# Nanobody mutations against a Hoyosellaceae FMN reductase-like protein

The target is an NADPH-dependent FMN reductase-like domain-containing protein from Hoyosellaceae, possibly a single domain of it. The site combined an N-terminal loop and strand, a neighboring helix end and the acidic C-terminus. All structures were modeled, so every binding effect is a prediction rather than a measurement.

Target: MTDSLTVTRVGGMTGEILFIIGSTRPVRVGDQLADEIIRLVEGEGGPGIVVADLKEINLPLLDEPKMPALGQYTHDHTIKWSEMVVGASAVVVLTPEYNWGYPASVKNAIDYLYKEWADKPCLVISYGGGGGKHSYDQLRHVLGRVKTRLVDAPVNLVLKGEYGDDDRLRDPASVIAAHKADIVTAWEQLRSLIDAADD

Starting nanobody: EVQLVESGGGLVQPGGSLRLSCVGSGRNFNTYLVGWYRQAPGQEPEFLARISGIGETEYADSVKGRFTISRDLAKSTVYLQMDYLKPEDTAVYYCNALRRWKNTQAWGQGTQVTVSS

Predicted starting complex, target first:
């Protein structure tokens, strides 16, 4: 029996969940929303979160010569992205709604990989004036087709009336507080998917 | 469940180097936090380093700069590179796989590292 060693409390949390900020526009609110969502869900000793900000990652439009299903990646940015997704216990995608769908940046990040998505626990969080429901539905369809394990509890953050004069949210904490029950429900379902994946 | 097999321990002179390996098996091992701990006789276990599946690392102050943790997801292996070893580093070294949310832990059998002149 190898459990005779008593392990004391370990400092700091290393990241287990990959939290993707989907928006890449120069003036955006995804970063504000991500900060407040993460603050909400980290508070009870949950898994650590690594933010994958697609604006900063700046993946070029898909430039792999072979189809992703073959797993024969050649570019460092693809290999690093693959490793981040493989190593994540779950993926969260925070997405705006642009022109009735999700952003090209999100599709591009998905399109780079294939096998890495299979059985990956995944939570989609949409936002927009009316919550970004079209973006939410379309993205879930795509992620379902690549075989992710999707949280079914919806999180659609309503932003109508929440913007300031600088096109940023005046009070992102209050937006998240207004959706706290939905976020917590979805987060607990994500936990259940992670637990089930270990079976 | 996740199972761990350690290797790479042995006898080394002060100032020398060793690389420990921890090979994991089981579904989703690549998504677990993997850490290295050590325990010398009569001492409490000591955390050394941890790496996530995503590649984030954490080090105890006592080994920062001398020990490097790394991970090869394709080989399901985590390494601890130990440089500039001192007699005080003599201990049994254990790797540990942890999923915080599920509070699931797995331990390797331990490997002896002895630093002696």
């Amino acid at each position: 029996m190898t459990d005779s060693l008593t392990v004391t409390r370990v400092g700091g949390m290393t990241g287990e969940i990959l939290f993707i900020i989907g928006s890449t526009r120069p003036v955006r609110v995804g970063d504000q929303l991500a900060d407040e969502i993460i603050r909400l869900v980290e508070g009870e000793g949950g898994p650590g979160i690594v933010v994958a900000d697609l604006k900063e990652i700046n993946l070029p439009l898909l430039d792999e010569p072979k189809m992703p299903a073959l797993g024969q990646y050649t570019h460092d940015h693809t290999i690093k992205w693959s490793e981040m997704v493989v190593g994540a216990s779950a993926v969260v995608v925070l997405t705006p709604e642009y022109n009735w769908g999700y952003p090209a940046s999100v599709k591009n990040a998905i399109d780079y990989l294939y096998k890495e998505w299979a059985d990956k626990p995944c939570l989609v969080i949409s936002y927009g004036g009316g919550g970004g429901k079209h973006s939410y539905d379309q993205l879930r369809h795509v992620l379902g087709r690549v075989k992710t394990r999707l949280v079914d509890a919806p999180v659609n953050l309503v932003l109508k009336g929440e913007y300031g004069d600088d096109d940023r949210l005046r009070d992102p904490a209050s937006v998240i507080a207004a959706h706290k029950a939905d976020i917590v429900t979805a987060w607990e379902q994500l936990r259940s998917l992670i637990d089930a994946a270990d079976d | 469940e996740v199972q761990l097999v350690e290797s790479g321990g042995g006898l080394v002179q002060p100032g020398g180097s060793l690389r420990l390996s921890c090979v994991g098996s089981g579904r989703n091992f690549n998504t677990y936090l993997v850490g290295w701990y050590r325990q010398a006789p009569g001492q409490e276990p000591e955390f050394l380093a941890r790496i996530s599946g995503i590649g984030e690392t954490e080090y105890a102050d006592s080994v920062k700069g001398r020990f490097t943790i790394s991970r090869d997801l394709a080989k399901s292996t985590v390494y601890l590179q130990m440089d500039y070893l001192k007699p005080e580093d003599t201990a049994v070294y254990y790797c540990n796989a942890l999923r915080r949310w599920k509070n699931t832990q797995a331990w390797g059998q331990g490997t002896q590292v002895t630093v002696s002149s």

Numbering runs sequentially along each chain. Binder CDR1 lay over target Gly87–Ser89, CDR2 met target Gly15, Leu18, Val50 and Met84, and CDR3 reached target Pro47 and Arg191–Asp198. Each variant was built on the working design, the best up to that point.

## Asn30His + Glu58Gln

Binder Asn30 grazed target Val86 and Gly87, and binder Glu58 grazed target Thr14. The predicted verdict was strongly destabilizing for binding. No reliable pose emerged, which such light contacts do not explain.

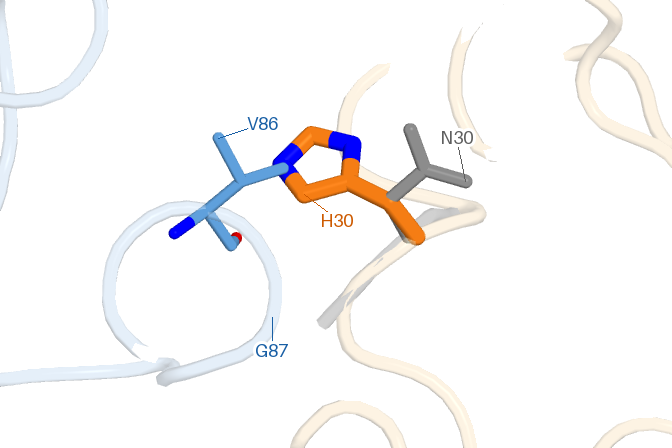
Asn30His by target Val86 and Gly87, with the old side chain gray, the new one orange and target residues blue. Here and below, any dashes link polar atoms that lie close in one sampled model; the text follows the consensus of the predictions, so the two can differ.

## Glu56Asp + Glu58His

Binder Glu56 hydrogen-bonded to the target's Gly15 backbone and rested against its Val50, while binder Glu58 was peripheral. Affinity was estimated to be far below the working design's. The model found no convincing placement; the shorter aspartate may have fallen short of Gly15.

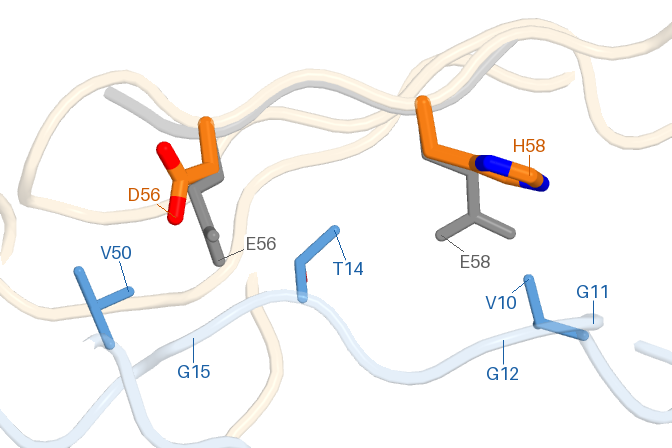
Glu56Asp + Glu58His, overlaid on the earlier pose, near target Thr14, Gly15 and Val50.

## Thr31Leu + Tyr32Asn

Binder Thr31 sat against target Gly87–Ser89, and binder Tyr32 leaned on and hydrogen-bonded to target Asp198. The pair was predicted to weaken binding sharply. The pose became uncertain, plausibly because asparagine lacks tyrosine's reach and surface.

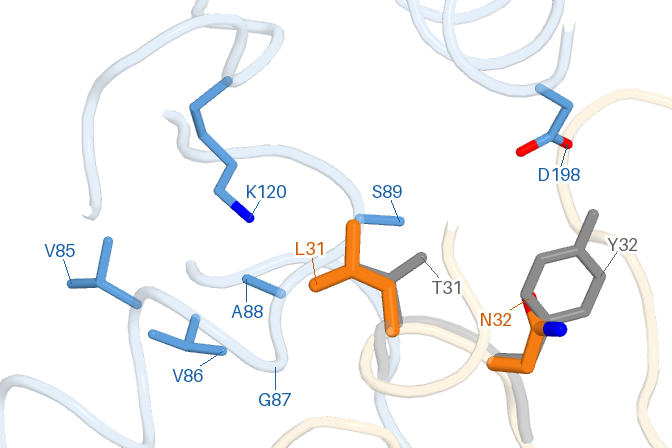
Thr31Leu + Tyr32Asn, overlaid on the earlier pose, near target Gly87–Ser89 and Asp198.

## Thr31Ile + Glu56Lys

These mutations replaced the binder's threonine over target Gly87–Ser89 and its hydrogen-bond partner for target Gly15. The computed outcome was a large loss. Without a dependable pose, the added bulk and the charge reversal both remained suspects.

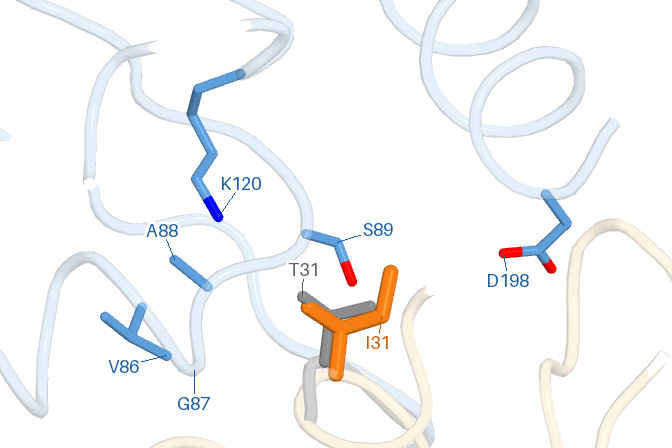
Thr31Ile beside target Gly87, Ala88 and Ser89.

## Arg100Pro + Trp101Tyr + Lys102Arg

Binder Arg100 skimmed target Met13, Thr14 and Glu16. Binder Trp101 lay among target Ile17, Pro47, Trp187, Leu190, Arg191 and Ile194, and binder Lys102 touched target Asp195 and paired with Asp198. The modeled verdict was destabilizing.

The new arginine bridged both aspartates, but the proline made no lasting contact and the tyrosine reached only target Gly46 and Pro47. Losing the tryptophan's broad hydrophobic footprint probably contributed.

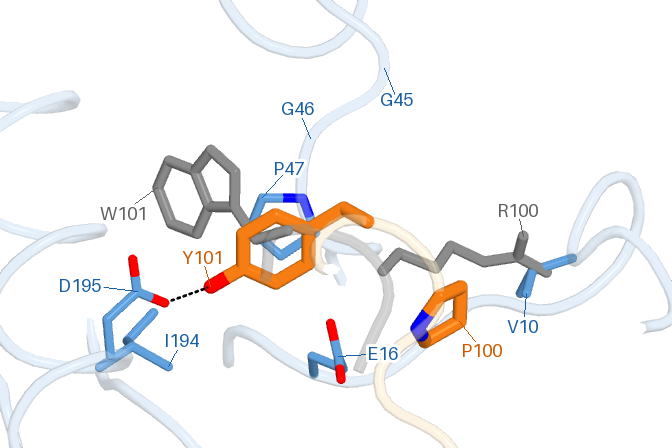
Trp101Tyr + Arg100Pro near target Glu16, Pro47 and Ile194.

## Asn30Ser + Leu33Gly + Glu58Ser

Binder Leu33 rested on target Glu16, while binder Asn30 and Glu58 sat at the margins. Estimated affinity fell well below the working design's. No trustworthy complex resulted; glycine may have left a gap and loosened CDR1.

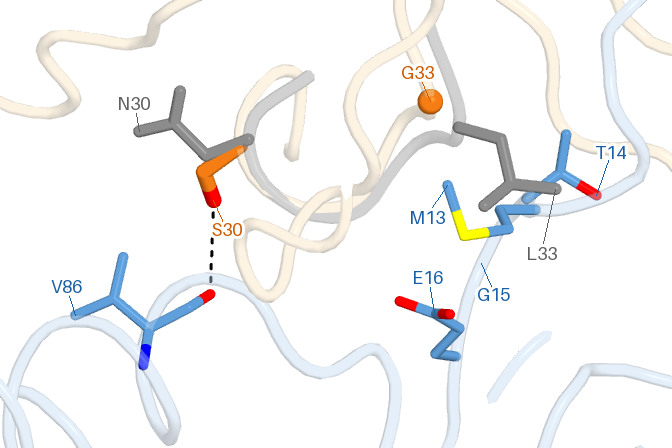
Leu33Gly + Asn30Ser near target Glu16 and Val86.

## Arg50Val + Ile54Trp

Binder Arg50 brushed target Thr14, and binder Ile54 occupied a largely hydrophobic pocket formed by target Glu16, Leu18, Val50, Met84 and Ala88. The pair was predicted to weaken binding greatly. Its placement was unresolved, and tryptophan may have been too large for the pocket.

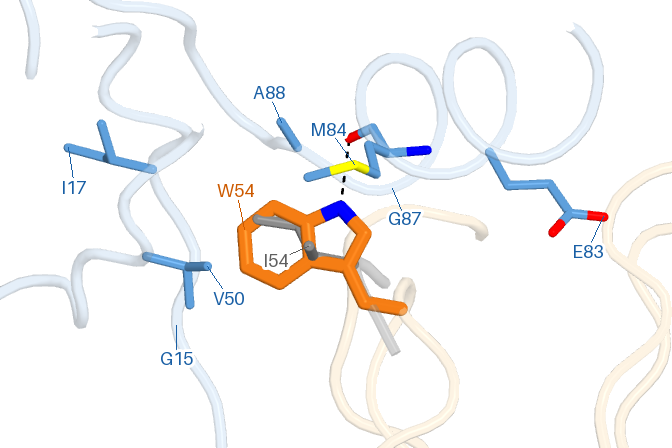
Ile54Trp among target Val50, Met84 and Ala88.

## Gly53Phe + Lys102Arg

Binder Gly53 lay just within reach of target Glu83 and Gly87, and binder Lys102 paired with target Asp198. The predicted result was a heavy loss, with no credible pose. Arginine at 102 had formed salt bridges earlier, making crowding by phenylalanine the likelier cause.

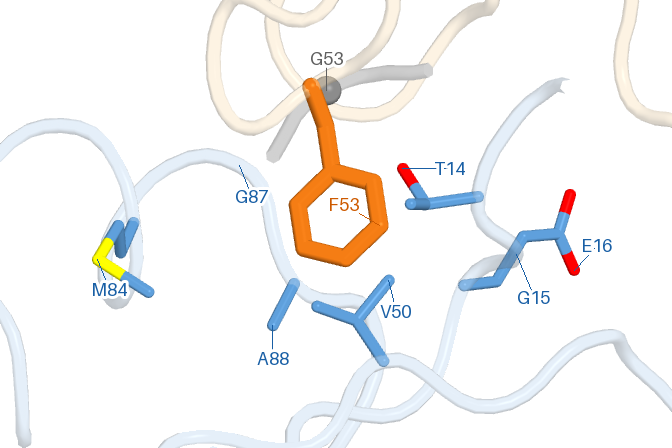
Gly53Phe near target Glu16, Met84 and Gly87.

## Ile54Leu + Glu56Gln

Binder Ile54 sat in the pocket, with binder Glu56 bonded to the target's Gly15 backbone nearby. The computed verdict was stabilizing, and this became the working design.

The leucine kept the pocket contacts and added target Gly87. The glutamine gave up the hydrogen bond but touched target Thr14 and Val50. Better shape fit, or less negative charge near an acidic surface, could explain the gain.

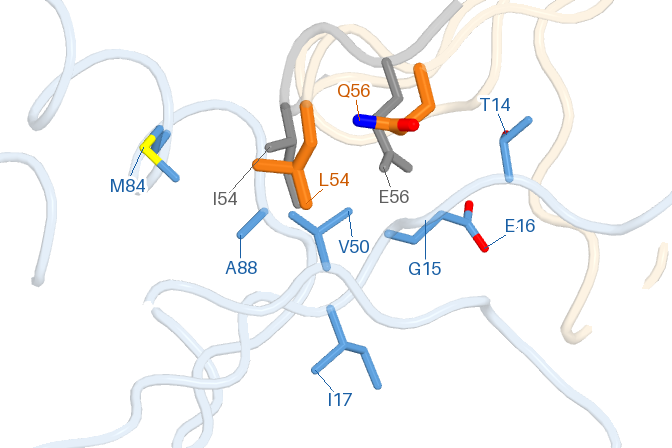
Ile54Leu + Glu56Gln near target Thr14, Val50, Met84 and Ala88.

## Arg100Thr + Asn103Gly

Binder Arg100 now lay against target Met13, and binder Asn103 had no persistent partner. Affinity was estimated to exceed the working design's, and both mutations were carried forward.

The threonine touched target Val10 and hydrogen-bonded to target Glu16 and the Gly46 backbone. A short hydroxyl side chain seemed to anchor CDR3, although the glycine, still out of contact, may have helped the loop bend.

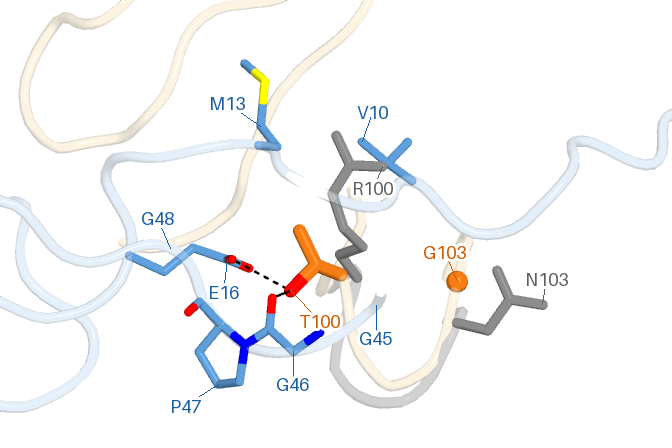
Arg100Thr + Asn103Gly near target Val10, Glu16 and Gly46.

## Leu54Ile + Thr100Asp

Binder Leu54 filled the pocket, and binder Thr100 bonded to target Glu16 and Gly46. The pair was predicted to weaken binding substantially. The isoleucine lost target Leu18 and Met84. The aspartate lost the threonine's bonds and lay near target Asp195, where like charges probably repelled.

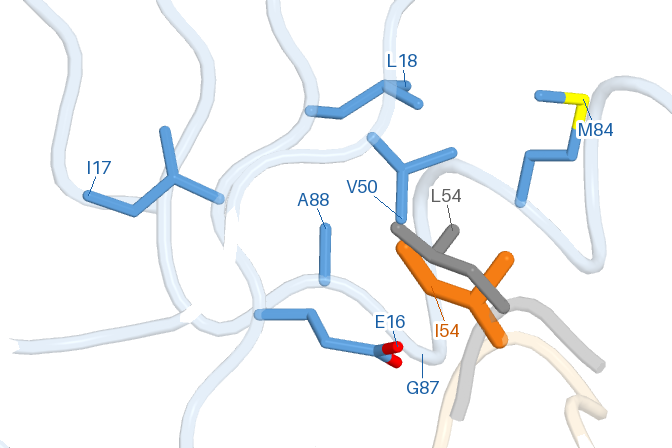
Leu54Ile near target Leu18, Val50 and Met84.

## Leu54Ile + Thr100Arg

This variant restored the starting residues at the binder's pocket and Glu16-facing positions. Against the working design, the modeled outcome was a large loss. The isoleucine missed target Met84 and Gly87, and the arginine turned to target Met13 and Thr14. Positive charge apparently did not replace the threonine's bonds, though the isoleucine could share responsibility.

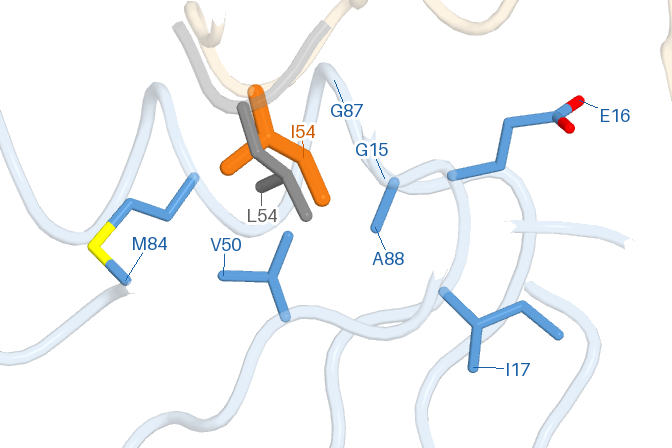
Leu54Ile near target Glu16, Val50 and Ala88.

## Thr31Arg + Trp101Arg

Binder Thr31 covered target Gly87–Ser89. Binder Trp101 contacted target Pro47, Arg191 and Ile194 and hydrogen-bonded to Asp195. The predicted verdict was severely destabilizing.

The pose shifted, and binder Arg31 and Arg101 paired with target Asp198 and Asp195, respectively. These bridges apparently could not offset the lost ring and the like charge of nearby target Arg191.

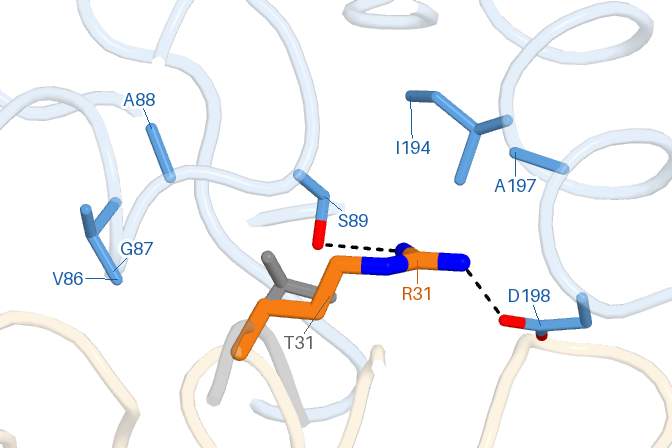
Thr31Arg near target Ala88, Ser89 and Asp198.

## Arg99Lys + Trp101Val

Binder Arg99 formed a salt bridge with target Asp198, alongside the broad contact made by binder Trp101. Estimated affinity was much lower than the working design's. The nanobody moved and both new residues made only glancing contact, suggesting that CDR3 had lost its hold on the C-terminal helix.

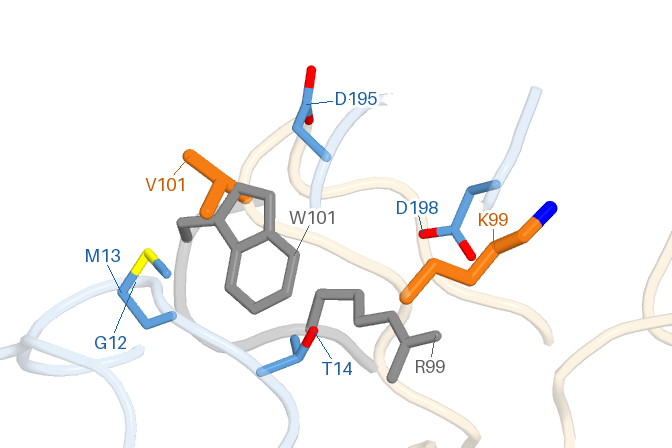
Trp101Val + Arg99Lys, with the old binder overlaid on the new pose, near target Thr14, Asp195 and Asp198.

## Arg50Leu + Leu54Phe + Leu98Lys

Binder Arg50 and Leu98 both touched target Val10, and binder Leu54 held the pocket. The combination was predicted to improve binding and became the working design.

The phenylalanine kept the pocket contacts and extended them to target Gly15, Glu16 and Ile17. The new leucine and lysine only brushed target Thr14 and Glu16, respectively. Fuller pocket occupancy was the likeliest reason, though no variant isolated it.

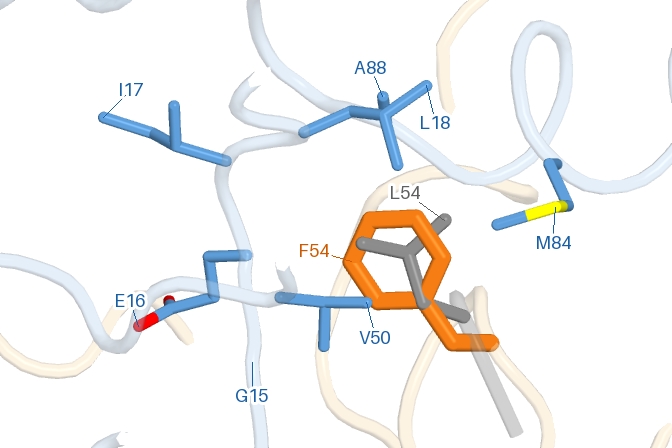
Leu54Phe among target Gly15–Leu18, Val50, Met84 and Ala88.

## Thr31Ser + Arg99Val

Binder Thr31 lay over target Gly87–Ser89, and binder Arg99 paired with target Asp198. The computed outcome was a loss. The serine stayed in contact and gained a backbone hydrogen bond to target Ser89, but the valine only skimmed target Glu16 and Ile194. The missing salt bridge probably mattered, as did other lost contacts with the target's C-terminus.

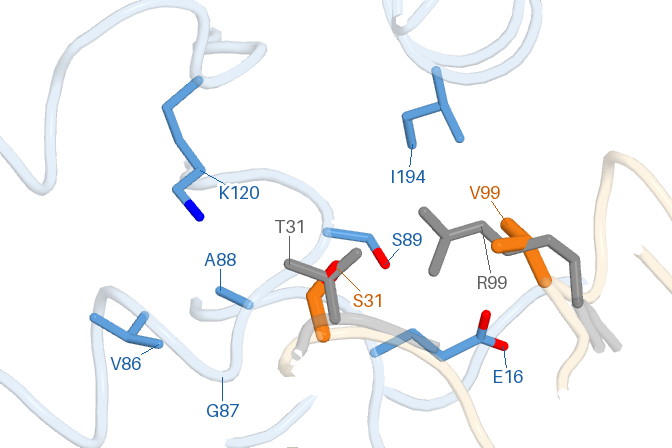
Thr31Ser + Arg99Val near target Gly87–Ser89, Glu16 and Ile194.

## The resulting design

The best design carried Arg50Leu + Ile54Phe + Glu56Gln + Leu98Lys + Arg100Thr + Asn103Gly. It was predicted to bind far better than the start, with a confidently modeled interface.

Final nanobody: EVQLVESGGGLVQPGGSLRLSCVGSGRNFNTYLVGWYRQAPGQEPEFLALISGFGQTEYADSVKGRFTISRDLAKSTVYLQMDYLKPEDTAVYYCNAKRTWKGTQAWGQGTQVTVSS

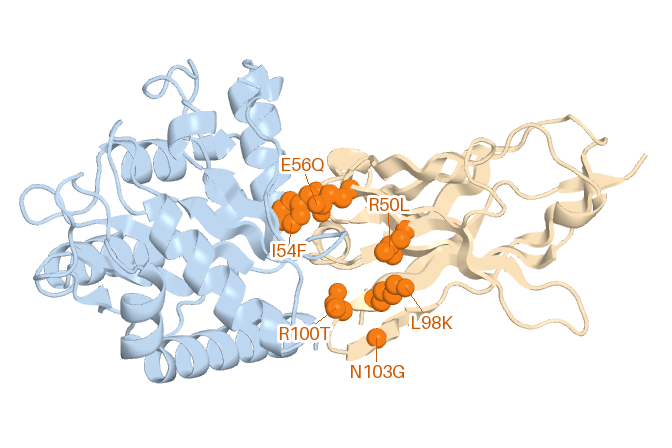
The final complex, with the target pale blue, the binder pale orange and side chains that differ from the start as orange spheres.

## What the target wants

The predictions favored a hydrophobic residue at binder position 54, with phenylalanine filling the target's Leu18–Val50–Met84 pocket most fully, and neutral glutamine at 56. In CDR3 they favored threonine at 100 bonding to target Glu16, tryptophan at 101 against target Pro47, Arg191 and Ile194, and Arg99 and Lys102 facing the target's C-terminal aspartates. Binder Thr31, Tyr32 and Leu33 were best retained.

They disfavored bulk at binder positions 31 and 53, tryptophan at 54, charge at 100, and replacing Arg99 or Trp101. Because mutations always came in combination, these preferences for single positions remain inferences.